The target was Soj, a putative sporulation initiation inhibitor protein from Parvimonas, and the binder was a 66-residue minibinder.

Target sequence: MKIVTVGNQKGGVGKTTSTMNLGVALKELGKRVLLIDFDPQNSLSIYLNHDGDDRNTIDDLISKFLFKQTINLTDYIKISENDEIEYIPSSPYLSVVEKQMETRLAREMILNEILADDFFKQYDYILIDTSPSISTLMTNALATSTDIIIPVQSQYFTIESLRLVYNTIEQIKVHLNANLRVLGILPTMIENTVMSRMVLEHLKLEYKKDLFNTTISKSTVASESTAIKTSLVKLNSKLGEQYLELAKEVINKE

Starting binder, the first baseline: MDLEDLSIEELKELLVELIKEYFKRTGDDDDDDETPEDLLKQVHEFFGGDKEAIKFFIRFLERQLQ

Here is the predicted structure of the unmutated complex.
């Protein structure tokens, strides 16, 4: 089983789109996949068309865990209508629950303790979409993960954002999770321009084996996919094909 | 020359020259007919007025070209 955090400390890098579409791509390749929305912005839950009246969210699950209430994990597993993928949704209340987590001993290990239940061993992949800032949420996601995927834009500030993420990863590896690996850096929103090639060339030279061969193009189809709440993989789109190639690359790195 | 002494326009032109030389030397020249003017427009749109970012990539390419 692989627990993969999809994250960067900078927003707007295609984190939620990549979590959704890599998850659906892995499922299309025959893998058992669970998506976890672990962001108070709940963008993944919105993309999955989660019913906002259904309060069985990751924030509710954590709250019950913290207060030692009875938990039936099957209540939290939803299936998206359009993509038939299993997920645990979030809500904005996750910000409040994050503050509750901060008062507990070993607050960095709460999600790890929850995911240690044998119930989760039925999945080949668990993909976690987390907040872009250094937080108790991001620390929890990384502490339980086997791997991190780092989506980046082809922009000049990408270099500094990567340095920050790698510093965080090193601190997690030293203090909380020695087995955490960088599965790959994923270039997103790539354009067919000389400047995009220059940024990619810089990434190749500085990050060699951590850079995925697959890149994700810039396309308005991504915002259309979000608006209709259907994955790029289920749409007949070039971006969907790119996420299928990414999924093959992820499987080959096992 | 010290990059601190160059105007933003001079920095962008220098970066254009280094980009073309880098891709020529590495054999990754795809023979796209990018004129210097077209590449300069791309540099302008990509960096805007951020002199520090432009200088960073100039120093990066200078290290690769030795």
């Amino acid at each position: 089983m692989k627990i993969v955090t999809v994250g960067n400390q900078k927003g707007g890098v295609g984190k939620t789109t990549s979590t959704m579409n890599l998850g659906v791509a892995l499922k299309e390749l025959g893998k058992r996949v669970l998506l976890i929305d672990f962001d108070p912005q709940n963008s993944l839950s919105i993309y999955l068309n989660h019913d906002g009246d259904d309060r069985n969210t990751i924030d509710d699950l954590i709250s019950k865990f913290l207060f030692k209430q009875t938990i039936n994990l099957t209540d939290y597993i939803k299936i998206s209508e359009n993509d038939e993928i299993e997920y645990i949704p979030s809500s904005p209340y996750l910000s409040v629950v994050e503050k509750q987590m901060e008062t507990r001993l070993a607050r960095e290990m709460i999600l790890n303790e929850i995911l240690a239940d044998d119930f989760f061993k039925q999945y080949d992949y668990i993909l976690i979409d987390t907040s872009p800032s250094i937080s108790t949420l991001m620390t929890n996601a990384l502490a339980t993960s086997t791997d991190i995927i780092i989506p980046v834009q082809s922009q000049y500030f990408t270099i500094e954002s990567l340095r920050l993420v790698y510093n965080t990863i090193e601190q997690i590896k030293v203090h909380l999770n020695a087995n955490l690996r960088v599965l790959g850096i994923l270039p997103t929103m790539i354009e067919n321009t000389v400047m995009s090639r220059m940024v990619l060339e810089h990434l190749k030279l500085e990050y060699k084996k951590d850079l995925f061969n697959t890149t994700i193009s810039k396309s308005t189809v991504a915002s259309e996919s979000t608006a209709i709440k259907t994955s790029l993989v289920k749409l007949n789109s070039k971006l969907g094909e790119q996420y299928l190639e990414l999924a093959k690359e992820v499987i080959n790195k096992e | 020359m010290d990059l601190e002494d160059l105007s933003i326009e001079e920095l962008k032109e220098l970066l254009v020259e280094l980009i073309k030389e880098y891709f020529k030397r590495t054999g990754d020249d795809d023979d796209d007919d990018e004129t210097p003017e077209d590449l300069l427009k791309q540099v302008h749109e990509f960096f805007g007025g951020d002199k520090e970012a432009i200088k960073f990539f100039i120093r990066f390419l200078e290290r690769q070209l030795q």

Every structure and every binding outcome described here was computed, and none was measured in a laboratory.

The first design carried one mutation, Q42→E, on the binder's helix 2. In the baseline, the Q42 side chain hydrogen-bonded to the backbone of the target's V194. Scored Q42→E: the predicted verdict was a gain, and the mutation joined the baseline. E42 was modelled hydrogen-bonding to the backbones of the target's V194 and M195 and touching T193 as well. Elsewhere, the binder's R63 gained a salt bridge with the target's E206. Glutamate is about the same size as glutamine but negatively charged, so the charge probably suited this spot.

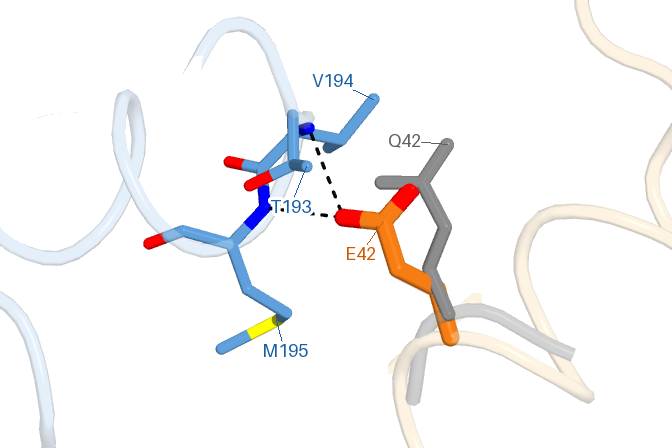
Q42→E beside the target's T193, V194 and M195, with the old side chain in gray, the new one in orange and the target's residues in blue. In every panel, a dashed line is a polar contact in that particular model; the text counts only contacts that most of the models share.

The next design combined E42→Y + F60→Y + Q64→E. E42 held the backbone contacts just described, while F60 and Q64, both on helix 3, lay against the target's L205, with F60 also reaching M198 and H202. As a variant of the baseline, this design was predicted to be a far weaker binder of the target, and it was dropped. The model could not place it with confidence, so there were no new contacts to read. Tyrosine at 42 removed a negative charge, which may have hurt, but the three mutations could not be separated.

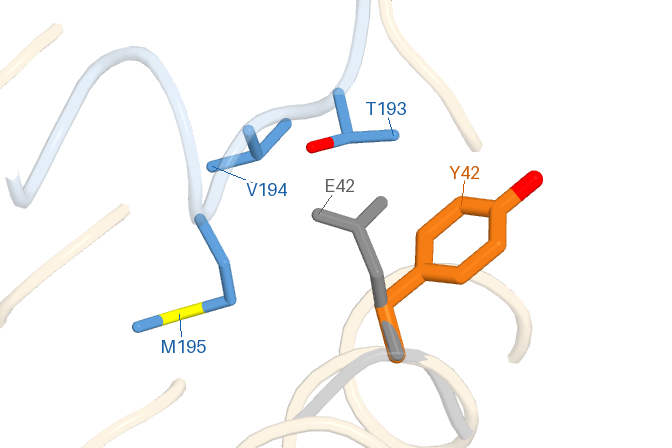
E42→Y, laid onto the earlier design's pose, near the target's T193, V194 and M195.

Two helix 2 residues changed next: L39→N + F46→I. L39 rested on the target's V194, and F46 covered S154, Q155, M195 and V199. Entry type: variant; change: L39→N + F46→I; predicted verdict: strongly destabilizing for binding. The baseline stood. Again the model gave no trustworthy placement. Asparagine is polar where leucine was greasy, and isoleucine lacks phenylalanine's aromatic ring, so lost nonpolar contact is a plausible cause, though the blame could not be divided.

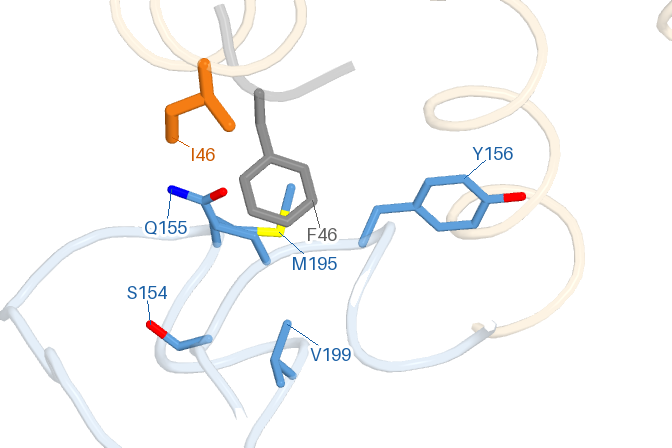
F46→I near the target's S154, Q155, Y156, M195 and V199.

Then came F23→Q + E42→M + F57→M, one mutation on each helix. F23 touched the target's R197, M198 and E201, E42 held the V194 and M195 backbones, and F57 met Y156 and H202. Scored together, they gave a large predicted loss, and the baseline was kept. No reliable pose emerged. The design gave up two aromatic rings and one charge at once, and any of these could have contributed.

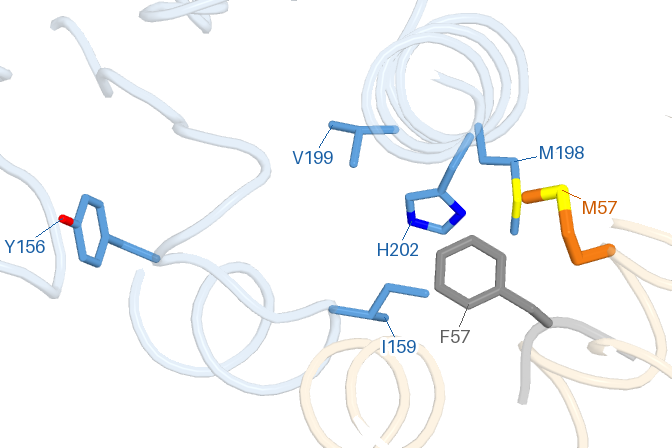
F57→M near the target's Y156, I159, M198, V199 and H202.

The following design tested position 42 alone, with E42→V. The starting point was the same: a glutamate side chain hydrogen-bonded to the backbones of the target's V194 and M195. As a variant of the baseline, E42→V was predicted to be a far weaker binder of the target, and E42 stayed. The binder could not be placed confidently. With no other mutation present, the drop belonged to this one. Valine's side chain cannot form hydrogen bonds, which is the likely reason.

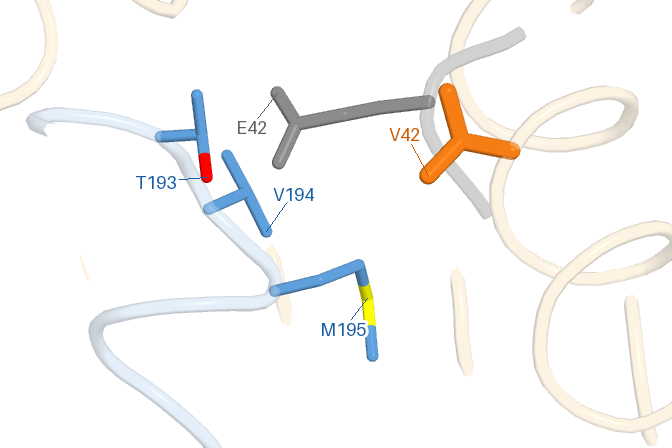
E42→V near the target's T193, V194 and M195.

D30→N + A53→N came next. D30, in the loop after helix 1, made only marginal contact with the target's R197, and A53, on helix 3, sat against Y156. Entry type: variant; change: D30→N + A53→N; predicted verdict: stabilizing for binding. Both mutations entered the baseline. N30 still only grazed R197, whereas the N53 side chain hydrogen-bonded to the backbones of the target's F157 and I159 and rested against T158. Asparagine's polar side chain can make bonds that alanine's cannot, so N53 probably helped, though the pair was never split.

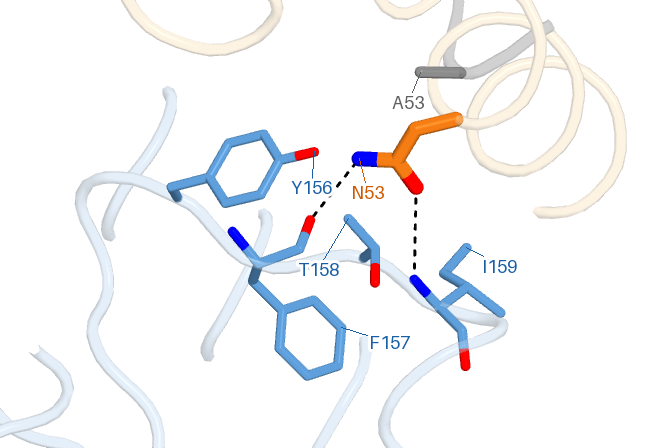
A53→N near the target's Y156, F157, T158 and I159.

F23→W followed as a single mutation on helix 1. F23 lay among the target's V194, R197, M198 and E201. Scored F23→W: the predicted verdict was a large loss, and F23 was retained. W23 kept its contacts with V194, R197 and M198 but lost E201, and the binder's F56 lost its contact with the target's E160. Tryptophan is bulkier and may have fitted less well, but the contacts alone did not explain so steep a drop.

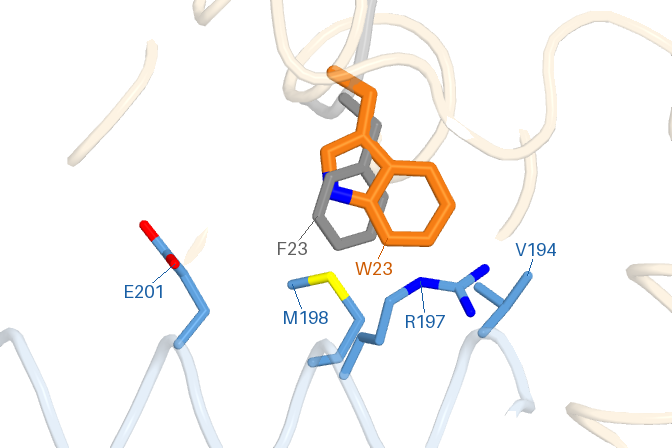
F23→W near the target's V194, R197, M198 and E201.

The same position was then tested with F23→H, against the same four target residues. As a variant of the baseline, F23→H was predicted to be a far weaker binder of the target, so F23 remained. H23 made only slight contact with V194 and M198. The neighboring Y22 picked up M198, which did not make up for it. Histidine is smaller and more polar than phenylalanine, a likely handicap in a spot that relied on nonpolar contact.

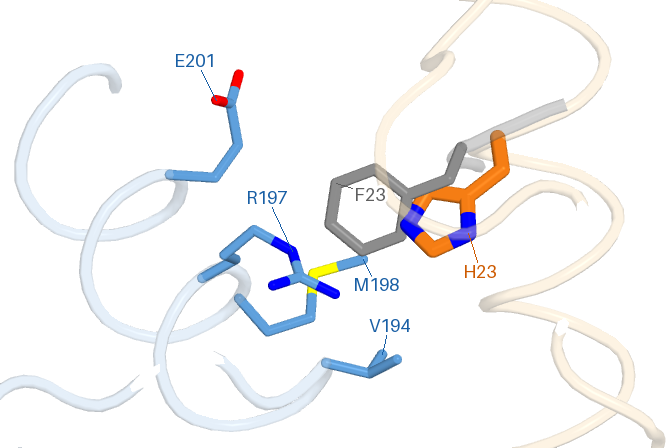
F23→H near the target's V194, R197, M198 and E201.

E42→R + N53→Y replaced two residues whose side chains both hydrogen-bonded to the target's backbone: E42 at V194 and M195, N53 at F157 and I159. Entry type: variant; change: E42→R + N53→Y; predicted verdict: strongly destabilizing for binding. Neither was carried forward. The model found no dependable pose. Arginine reversed the charge at 42 and tyrosine added bulk at 53; either could have been responsible.

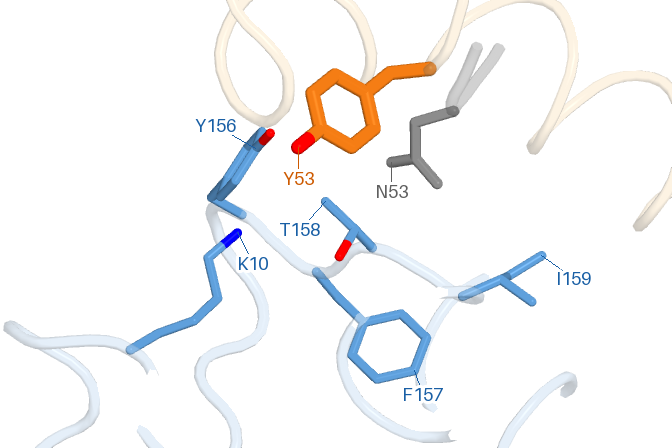
N53→Y, laid onto the earlier design's pose, near the target's K10, Y156, F157, T158 and I159.

D31→I + E34→V changed the loop between helices 1 and 2. D31 made faint contact with the target's V194 and R197, and E34 faint contact with V194. Scored together: the predicted verdict was a gain, and both mutations joined the baseline. I31 and V34 now sat firmly against V194, and the binder's Y22 also reached M198. Nonpolar side chains generally suit a nonpolar neighbor such as valine better than acidic ones do, which probably explains the gain, although the two mutations were not tested apart.

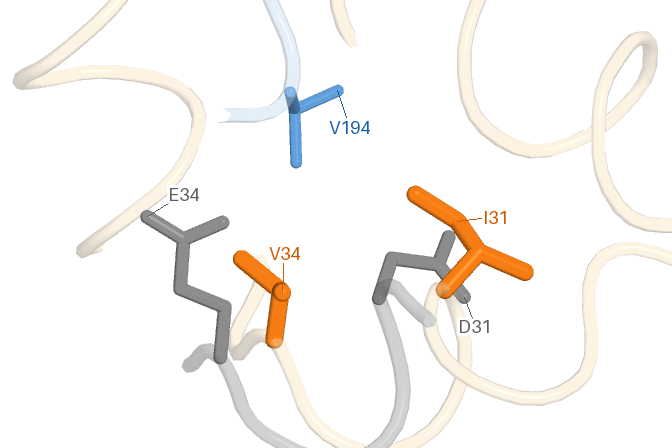
D31→I and E34→V near the target's V194.

The next design returned to position 23 in new company: F23→W + D32→V + F56→A. F23 touched V194, R197, M198 and E201 on the target, D32 had no steady contact with it, and F56 lay on I159. As a variant of the baseline, this design was predicted to be an equally effective binder of the target, so the baseline did not change. W23 kept all but V194, V32 touched nothing steadily, and A56 still met I159. Y22 lost M198 and V34 lost V194. Tryptophan had fared far worse alone in an earlier baseline, so its effect seemed to depend on context; the contacts did not show why.

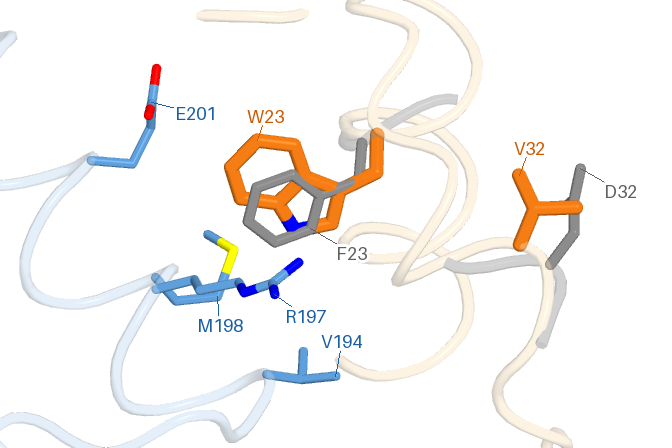
F23→W and D32→V near the target's V194, R197, M198 and E201.

F56→W tested a larger aromatic side chain on helix 3, where F56 rested on the target's I159. Entry type: variant; change: F56→W; predicted verdict: neutral for binding. F56 was kept. W56 held I159 and added contact with the target's R163. That extra contact brought no predicted benefit, a reminder that more surface touched is not always better binding.

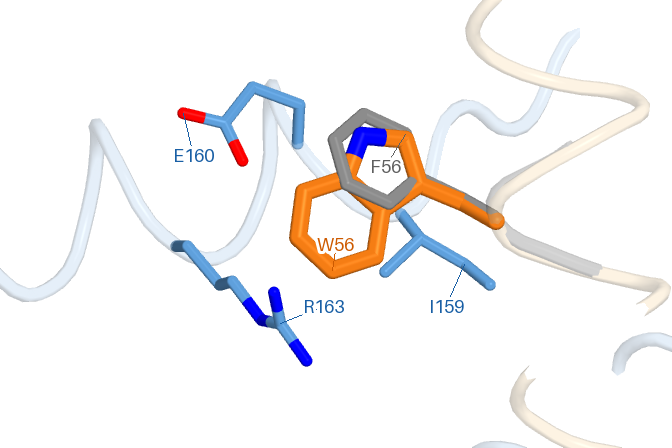
F56→W near the target's I159, E160 and R163.

Three mutations came together in N30→E + G49→N + F56→A. N30 only grazed the target's R197, G49 had no steady contact with the target, and F56 lay on I159. Scored as a set: the predicted verdict was a gain, and all three entered the baseline. E30 formed a salt bridge with R197, N49 still touched nothing steadily, and A56 kept I159 despite its small size. Attraction between opposite charges at E30 and R197 is the most visible candidate for the gain, but no design isolated it.

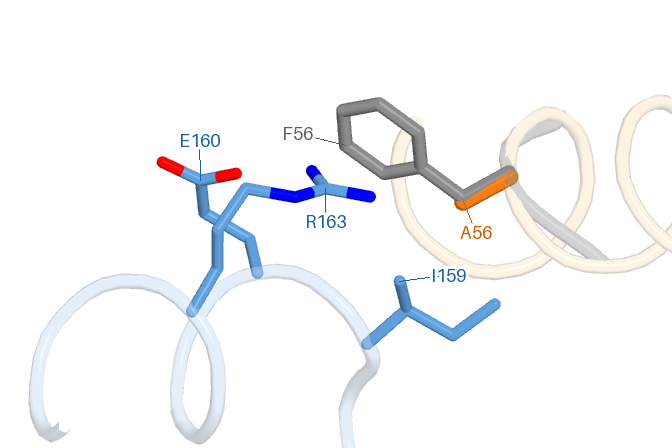
F56→A near the target's I159, E160 and R163.

I19→V + F57→K + F60→H reached both outer helices. I19 touched the target's M198; F57 lay against F157, I159 and M198; F60 covered H202, L205 and E206. As a variant of the baseline, this design was predicted to be a far weaker binder of the target, and it was set aside. V19 kept M198, K57 had only a hydrogen bond to H202, and H60 kept only H202. N53 also lost its bond to the F157 backbone. Swapping two nonpolar rings for more polar side chains probably cost nonpolar contact.

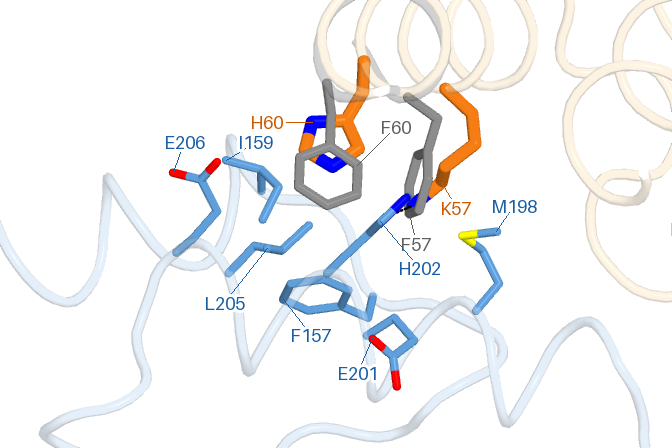
F57→K and F60→H near the target's F157, I159, M198, E201, H202, L205 and E206.

Y22→L + F23→K altered neighbors on helix 1. Y22 touched the target's M198, E201 and L205 and hydrogen-bonded to E201; F23 met V194, R197, M198 and E201. Entry type: variant; change: Y22→L + F23→K; predicted verdict: destabilizing for binding. The baseline held. L22 only skimmed M198, K23 had no steady contact, and the binder's L61 lost M198. Leucine cannot replace tyrosine's hydrogen bond, and lysine's positive charge probably sat poorly near R197.

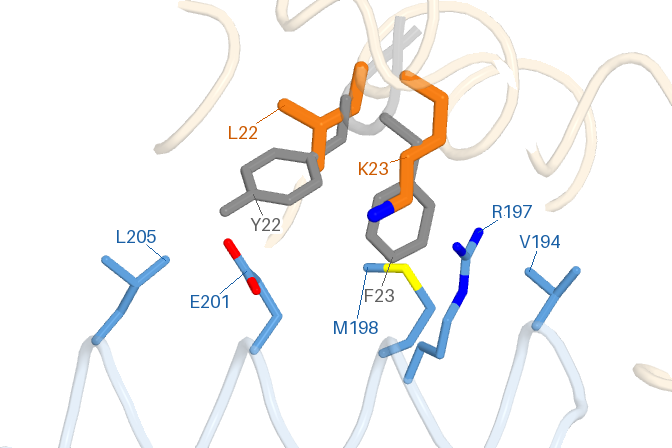
Y22→L and F23→K near the target's V194, R197, M198, E201 and L205.

V34→L + A56→M + F57→V exchanged nonpolar residues for other nonpolar ones. V34 rested on the target's V194, A56 on I159, and F57 on F157, I159 and M198. Scored together: the predicted verdict was a large loss, and none was kept. L34 and M56 held their contacts, but V57 had none that lasted. Y22 lost M198 and L205, and N53 lost its bond to the F157 backbone. Valine was probably too small to fill phenylalanine's place, though the other two mutations were not ruled out.

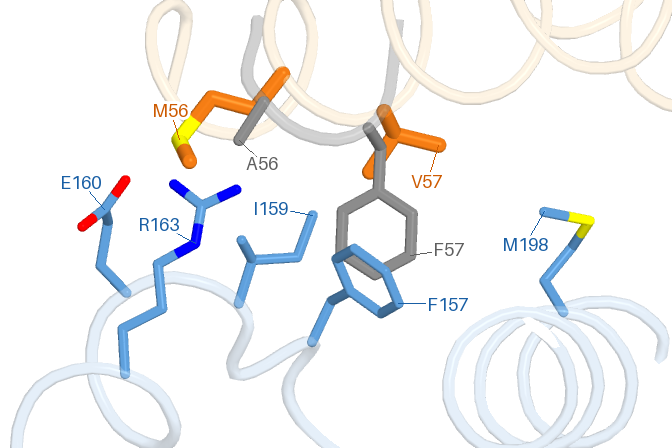
A56→M and F57→V near the target's F157, I159, E160, R163 and M198.

Y22→R + V34→Y again paired helix 1 with the loop. Y22 touched M198, E201 and L205 and hydrogen-bonded to E201; V34 lay on V194. As a variant of the baseline, this design was predicted to be a weaker binder of the target, and it was not adopted. R22 made a salt bridge with E201 but lost M198 and L205, Y34 kept V194, and F23 lost E201. The new charge pair apparently did not repay the lost nonpolar contact.

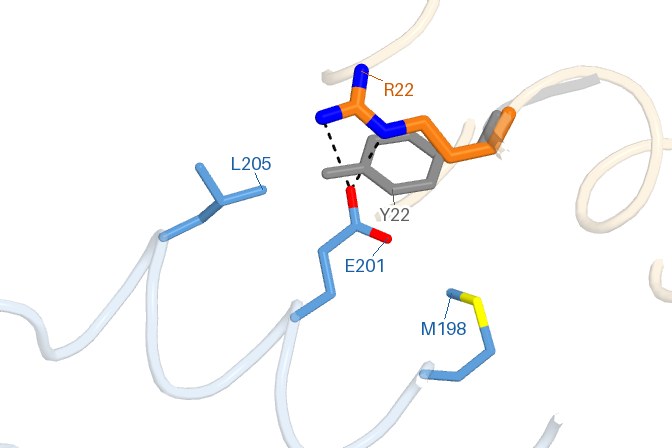
Y22→R near the target's M198, E201 and L205.

E42→R + F46→A + F60→L touched three contact positions. E42 hydrogen-bonded to the V194 and M195 backbones, F46 covered Q155, F157, M195 and V199, and F60 covered H202, L205 and E206. Entry type: variant; change: E42→R + F46→A + F60→L; predicted verdict: strongly destabilizing for binding. The baseline survived unchanged, and the model offered no confident placement. The design lost a negative charge and two aromatic rings, with no way to apportion the damage.

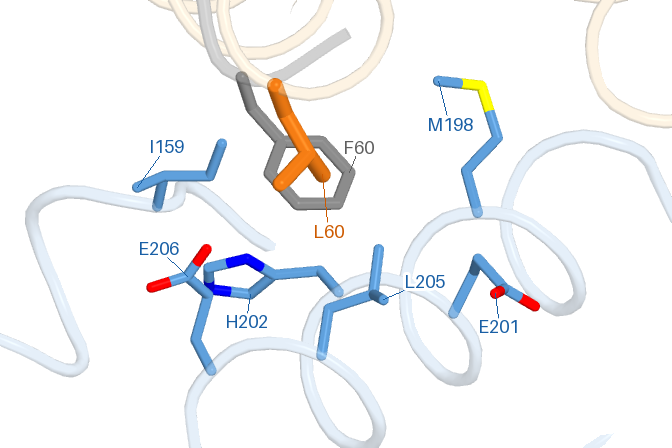
F60→L near the target's I159, M198, E201, H202, L205 and E206.

The best design overall was therefore the baseline set by N30→E + G49→N + F56→A. It differed from the start by D30→E, D31→I, E34→V, Q42→E, G49→N, A53→N and F56→A, and was predicted to bind far more strongly.

Best design: MDLEDLSIEELKELLVELIKEYFKRTGDDEIDDVTPEDLLKEVHEFFGNDKENIKAFIRFLERQLQ

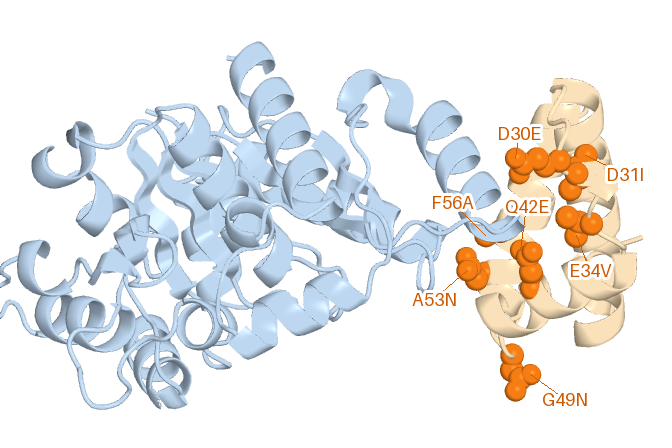
The whole final complex, with the target in pale blue, the binder in pale orange and the side chains that differ from the start as orange spheres.

For this target, the predictions favor a binder with a nonpolar, largely aromatic core and a few well-placed polar side chains. Position 42 gave the clearest lesson: glutamate, bonded to the V194 and M195 backbones, beat glutamine and valine in single tests, and tyrosine, methionine and arginine appeared only in designs that fared far worse.

Phenylalanine is the safest choice at 23. Histidine and tryptophan each fared far worse alone, though tryptophan was tolerated in one later combination. Phenylalanine also looks preferable at 46, 57 and 60, and tyrosine at 22, but every replacement there came with other mutations, so that advice is less certain. Position 56 is more forgiving: tryptophan was neutral, and alanine appeared in both a neutral design and an improved one.

In the loop, the predictions favor small nonpolar side chains at 31 and 34, facing V194, and an acidic one at 30, facing R197. At 53, asparagine suits the exposed backbone of F157 and I159. These preferences also come from combined mutations. The main things to avoid are removing the negative charge at 42, trading the core's aromatic rings for small or polar side chains, and assuming that an added contact or salt bridge will make up for a lost nonpolar one.